# A minibinder against the energy transducer TonB

The surface covered by the binder was a largely nonpolar patch of helix and loop, with charged residues along its rim, on the energy transducer TonB from an Acidobacteriota bacterium. All structures and binding effects described here are model predictions, and experiments might show otherwise.

Target sequence: MKWHQESNTLSVVKFIAPLYPPIAAAARIEGNVIVELVIDSEGKVNSGSAVEGPILLRKASEEAAMRWEFSKSPRQVKERKSRLTFRYILIQPNSGKQDVKPVFKAPSLVEIRYALQEVQI

Starting binder, 69 residues: GKSFVEEFLELLKEYPKEVYEALLRILRLNFGLTDEQAKRTSLKIMRRGFKATPEEMKEIFKEVKKENQ

In silico complex, binder last:
Amino acid sequence: MKWHQESNTLSVVKFIAPLYPPIAAAARIEGNVIVELVIDSEGKVNSGSAVEGPILLRKASEEAAMRWEFSKSPRQVKERKSRLTFRYILIQPNSGKQDVKPVFKAPSLVEIRYALQEVQI
Amino acid sequence: GKSFVEEFLELLKEYPKEVYEALLRILRLNFGLTDEQAKRTSLKIMRRGFKATPEEMKEIFKEVKKENQ
Repeated sequence: MKWHQESNTLSVVKFIAPLYPPIAAAARIEGNVIVELVIDSEGKVNSGSAVEGPILLRKASEEAAMRWEFSKSPRQVKERKSRLTFRYILIQPNSGKQDVKPVFKAPSLVEIRYALQEVQI
Repeated sequence: GKSFVEEFLELLKEYPKEVYEALLRILRLNFGLTDEQAKRTSLKIMRRGFKATPEEMKEIFKEVKKENQ
């Protein structure tokens, strides 16, 4: 029996990337939002709270994090904690469509990309 | 209809006041809006959950500038 592997098994079953808030992108706000999760034995996210990162990016990150699903606990642990990192970056407008798609970087990072556009005032 | 204060208090149930203050600062400093324009714009952005598209933001800015004439 492998006595350390079973207690740390959290695998992402379903993820949703947050929407890069367009007003934040227009203001050139980038950065990493760290969300602390509480996950139940069924892999459901019970809470997600941003503990670091730009203020205007936090709510989008929390809303997305609440929609993630994880593997069931192999030992039926009722409360598991984890951290997700949502990295928001602005990219050049001529990068092509695939450069604007979010990128999941296992085990716990999603990179959210937004093509720079000017908002006329 | 609801007043600005009533609508603002409803939005504070979903967003900390510091989110509103950060949004006001950006609207004033980065987009050159007046205090009143920034307040009205912030409500429109927050009611949309910060999901207003660039096109929708242009329309919001047009409306707010027109209302101030």

In the starting model, the binder's second helix lay across target Ile23, Ala26, Ala27, Ile29, Ile55 and Leu56. Its fourth helix reached target Pro22, Ile23, Val119 and Ile121, and the preceding loop met Leu19. Each variant carried one or two swaps in the binder and was compared with the best design so far.

## The second helix and nearby loop

Predicted engagement of the target by the Ile26Val variant intensified, and the swap was kept. Isoleucine had touched target Ala27, Ile29 and Leu56, whereas valine met only Leu56, and binder Leu33 now reached target Ile121. The shorter side chain may have let the helix settle more comfortably.

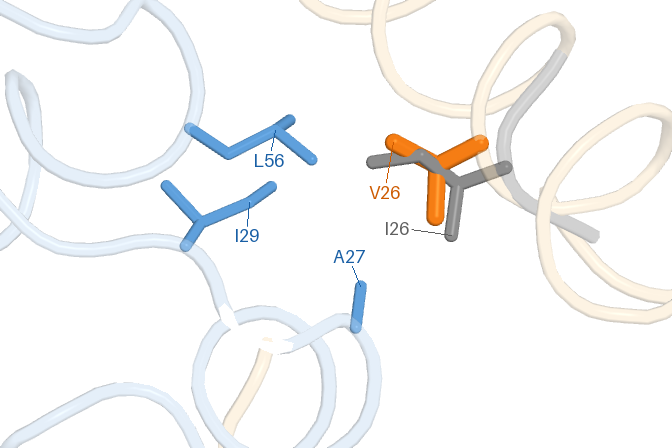
Ile26Val beside target Ala27, Ile29 and Leu56, with the old side chain gray, the new one orange and target residues blue. Each close-up shows one of several predicted models, with close polar atoms joined by dashes; the text goes by what most predictions agree on, which may be fewer bonds.

The complex with the binder bearing Leu27Met and Ala52Pro was predicted to be looser than with the best design so far. The original residues had grazed target Ile23 and Pro22, respectively. Neither replacement held a contact, and the binder sat differently. Proline may have constrained the loop, but the swaps were not separated.

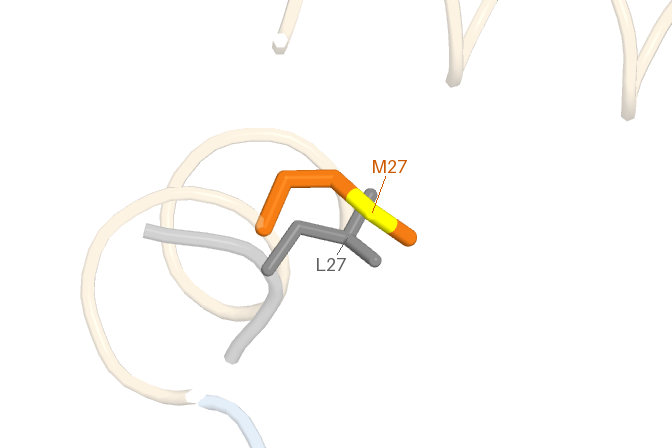
Leu27Met, with the old binder laid onto the new pose and no target residue close enough to draw.

Introduced together, Leu27Ile and Phe31Tyr produced a large loss in predicted binding, and the variant could not be placed reliably on the target. Binder Leu27 had only brushed target Ile23, but Phe31 had nestled among Ile23, Ala26, Ala27, Val119 and Ile121. A hydroxyl might be costly in such nonpolar surroundings, although isoleucine's branching could also have disturbed the helix.

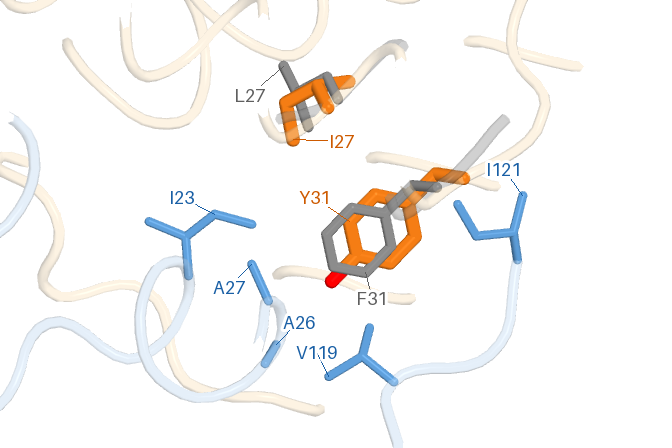
Phe31Tyr and Leu27Ile laid onto the earlier pose, with target Ile23, Ala26, Ala27, Val119 and Ile121.

## The third helix and the loop after it

The variant with Ser42Ala and Lys51Tyr showed a large loss in computed affinity. Binder position 42, in the third helix, made no lasting contact in either form. Tyrosine retained the lysine's contact with target Leu19 and added a hydrogen bond to Glu63, so the contacts did not explain the loss.

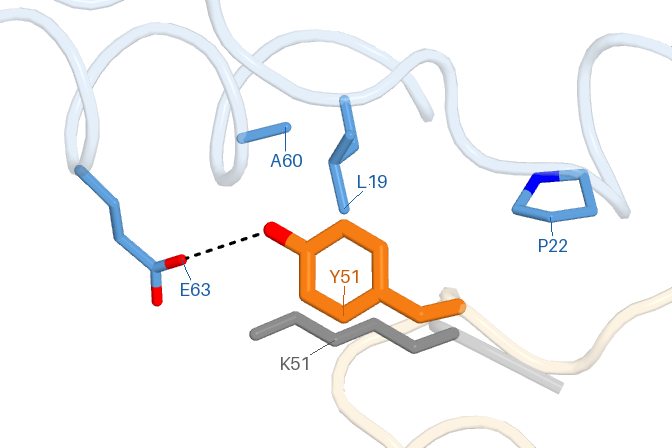
Lys51Tyr with target Leu19, Pro22, Ala60 and Glu63.

Lys39Arg likely made the binder neither tighter nor looser, according to the prediction. Neither basic side chain engaged the target from this third-helix position. Elsewhere, a like-charge approach between binder Glu14 and target Glu63 disappeared, as did binder Phe31's contact with target Val119. The swap was not kept.

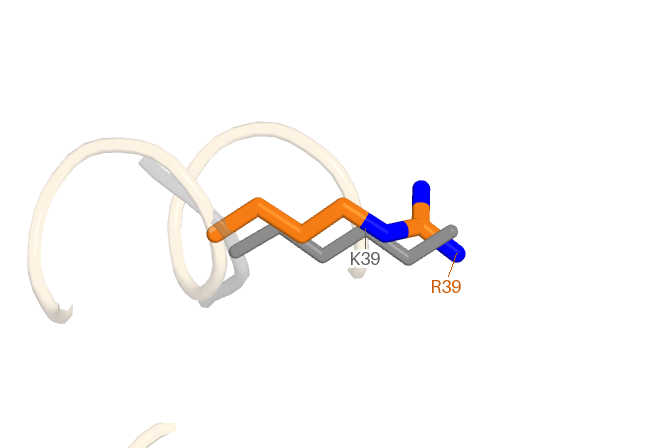
Lys39Arg, with no target residue close enough to draw.

## Where the second and fourth helices meet the target

Modelled engagement by the variant with Val19Ala and Met57Phe persisted essentially unchanged. Binder Val19 had rested against target Ile55, and Met57 against Pro22, Ile23 and Val119. Both positions lost these contacts as the binder adopted another pose, so a similar outcome did not mean a similar interface.

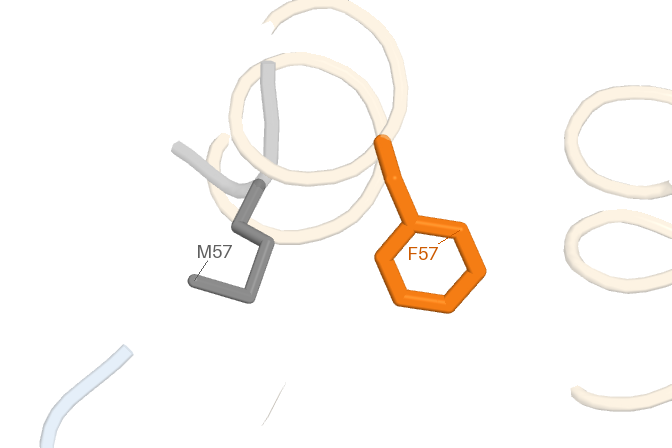
Met57Phe, with the old binder laid onto the new pose and no target residue close enough to draw.

The complex with the binder bearing Lys51Arg and Phe61Met was predicted to be about as tight as with the best design so far. Arginine stayed against target Leu19 and formed a salt bridge with Glu63. Methionine kept target Ile121 but gave up Val119, which binder Phe31 and Met57 also left. The new charge pair may have offset thinner nonpolar packing.

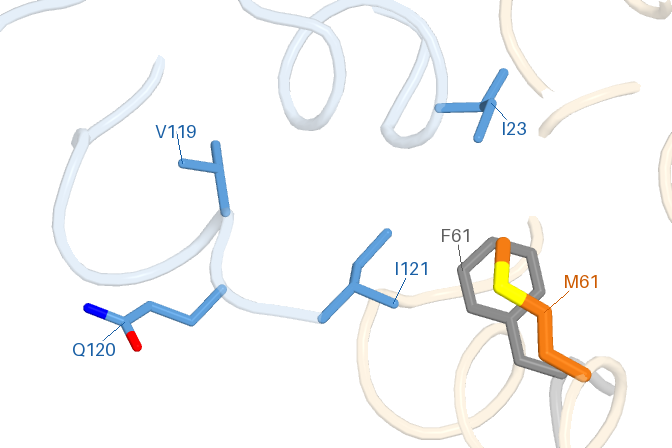
Phe61Met with target Ile23, Val119, Gln120 and Ile121.

Introduced as a pair, Ala22Leu and Pro54Gly produced no net change in predicted binding. In an altered pose, leucine met target Ile23 and Leu56, where alanine had met Ile55 and Leu56. Glycine lost the proline's light contacts with target Pro22, Tyr114, Gln117 and Val119. Ile26Val remained the only swap retained.

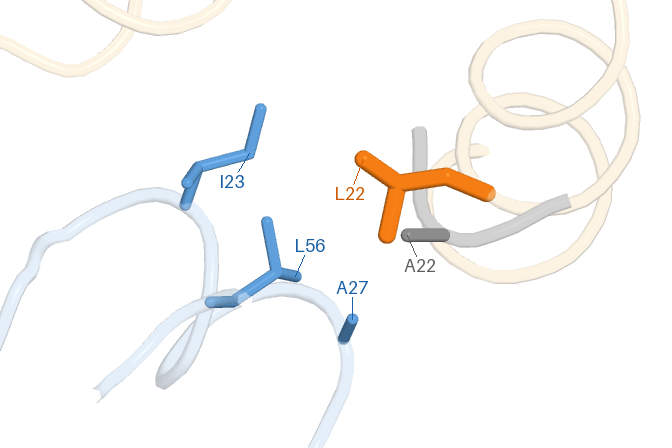
Ala22Leu, with the old binder laid onto the new pose, beside target Ile23, Ala27 and Leu56.

The variant with Ala22Glu and Asn68Gly showed a gain in computed affinity, and both swaps were carried forward. Glutamate touched target Ile55 and Leu56 as alanine had, presumably through its methylene groups. Position 68, near the binder's end, stayed clear of the target. Binder Glu14 no longer approached target Glu63, but that relief had also accompanied Lys39Arg without benefit, leaving the gain unexplained.

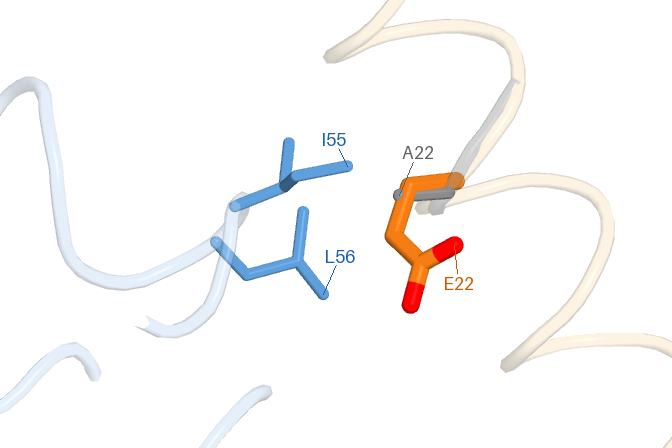
Ala22Glu with target Ile55 and Leu56.

Tyr20Phe with Met57Ile likely made the binder tighter in the model, and both were retained. Binder position 20 had no lasting target contact before or after. Isoleucine preserved the methionine's contacts with target Pro22 and Ile23 and exchanged Val119 for Ile121. Binder Leu23, Pro54 and Lys58 gained contacts with the same three residues, while Phe61 and Lys65 lost some. A compact, branched side chain may suit this spot, though no variant isolated it.

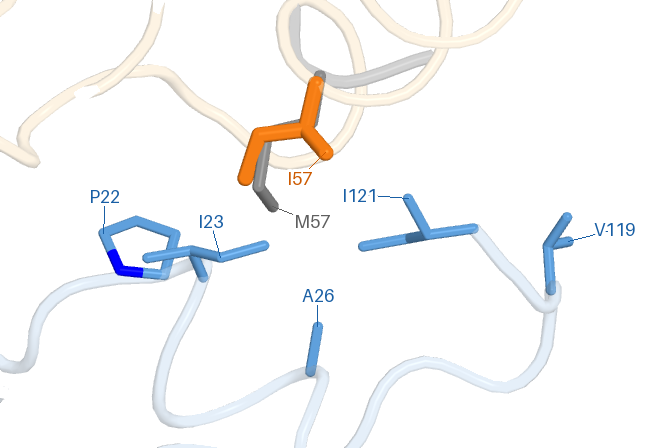
Met57Ile with target Pro22, Ile23, Ala26, Val119 and Ile121.

## The rim of the patch

Predicted engagement by the variant with Leu27Met and Lys51Ile waned. Methionine touched target Ile23 more firmly than leucine had, and isoleucine kept the lysine's contact with Leu19. However, binder Val26 left target Leu56, and binder Pro54 left target Pro22. Either those shifts or the lost positive charge could have mattered.

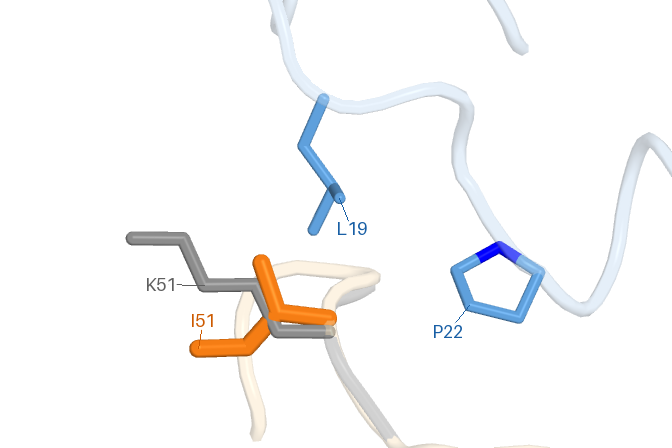
Lys51Ile with target Leu19 and Pro22.

The complex with the binder bearing Lys51Asp was predicted to be looser than with the best design so far. Lysine had lain against target Leu19, whereas aspartate only skimmed Leu19 and Pro22. Binder Phe50 gained target Pro21, and Lys58 hydrogen-bonded to the backbone of target Gln120, without compensating. This single swap suggested a preference for a long, basic side chain near target Glu63, consistent with arginine's tolerance and with the tyrosine and isoleucine variants.

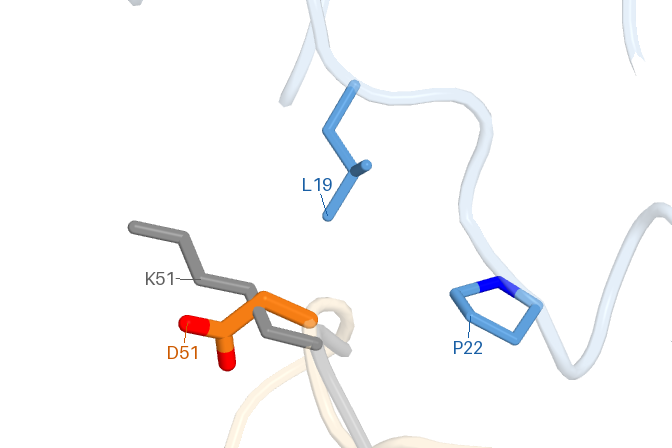
Lys51Asp with target Leu19 and Pro22.

Introduced together, Lys39Arg and Pro54Arg produced a gain in predicted binding, and both were kept. Position 39 again stayed off the target. Proline had contacted target Pro22 and Gln117, whereas arginine formed a salt bridge with Glu118 and a hydrogen bond to the Gln120 backbone. Because Lys39Arg alone had made no difference in an earlier design, Pro54Arg was the more probable source.

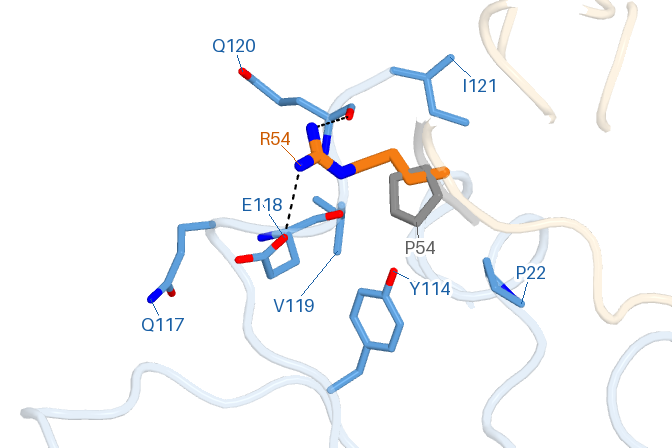
Pro54Arg with target Pro22, Tyr114 and Gln117 through Ile121.

The Glu14Asp variant showed no appreciable change in computed affinity and was not adopted. Both residues, in the binder's first helix, made a backbone hydrogen bond to target Lys59. Such a bond should depend little on side-chain length.

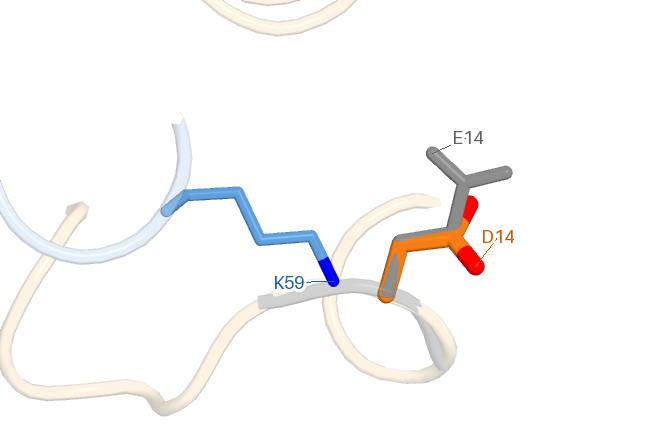
Glu14Asp with target Lys59.

## The centre of the patch

Glu18Met with Val26Met likely made the binder much looser in the model, which found no dependable arrangement for the complex. Binder Glu18 had merely brushed target Ile55, while Val26 had sat against Leu56. Crowding by methionine at position 26 would fit the earlier preference for valine over isoleucine, but Glu18Met may have contributed.

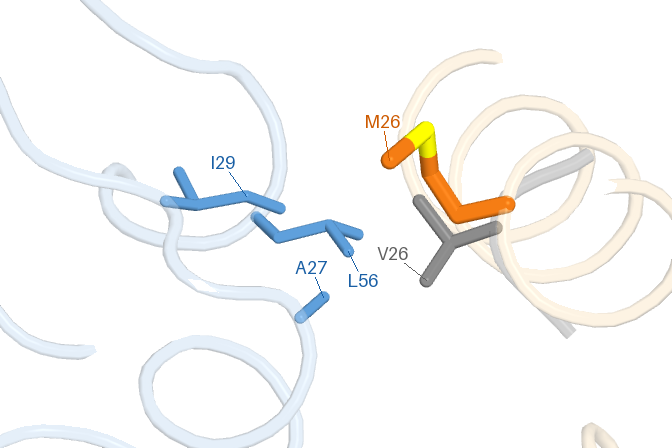
Val26Met laid onto the earlier pose, with target Ala27, Ile29 and Leu56.

Predicted engagement by the variant with Leu23Tyr and Ala52Asn waned sharply, leaving its position on the target uncertain. Binder Leu23 had contacted target Leu56, and Ala52 had lightly met Pro22. Both replacements were larger and more polar, and either may have been hard to accommodate.

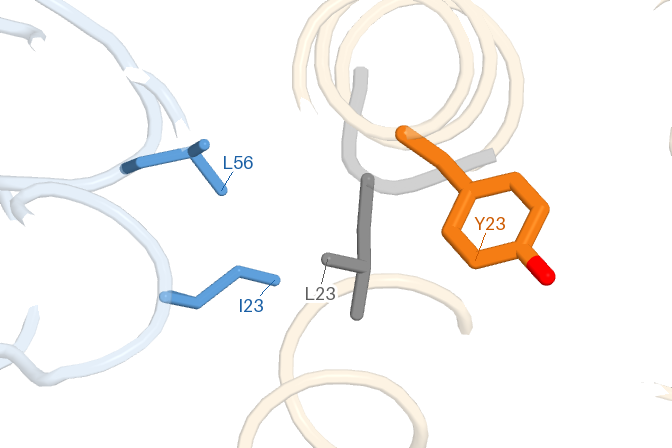
Leu23Tyr with target Ile23 and Leu56.

The complex with the binder bearing Leu23Arg and Ile57Gln was predicted to be far looser than with the best design so far, and could not be modelled convincingly. Leucine had covered target Leu56, and isoleucine had covered Pro22, Ile23 and Ile121. Burying charged or polar groups against these residues was probably unfavorable, though each swap's share was unknown.

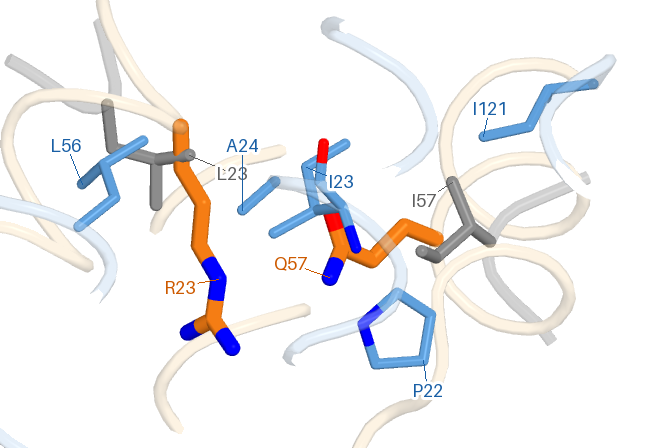
Ile57Gln and Leu23Arg laid onto the earlier pose, with target Pro22, Ile23, Ala24, Leu56 and Ile121.

## The complete interface

The best design overall carried Tyr20Phe, Ala22Glu, Ile26Val, Lys39Arg, Pro54Arg, Met57Ile and Asn68Gly. It was predicted to bind far better than the starting design, with a confidently modelled interface.

Final binder: GKSFVEEFLELLKEYPKEVFEELLRVLRLNFGLTDEQARRTSLKIMRRGFKATREEIKEIFKEVKKEGQ

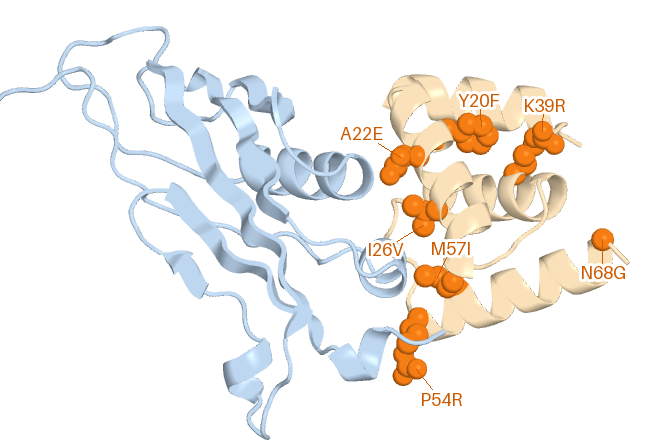
The final complex, with the target pale blue, the binder pale orange and side chains that differ from the start as orange spheres.

The predictions favored a closely fitted nonpolar centre. Target Ile55 and Leu56 were covered by binder Val19, Glu22, Leu23 and a small valine at position 26. Target Ile23 and its neighbors were covered by binder Phe31, Ile45, Phe50 and Ile57, and target Ile121 by binder Ile57, Lys58 and Phe61.

At the rim, the predictions favored long, basic side chains: binder Lys51 against target Leu19, and binder Arg54 reaching target Glu118 and the Gln120 backbone. Either acidic residue served at binder position 14, which held target Lys59 through the backbone.

The clearest swap to avoid was aspartate at binder position 51. Paired swaps also argued, less directly, against tyrosine or isoleucine there, bulkier residues at 23 and 26, polar groups at 23, 31 and 57, and replacing Leu27 or Ala52.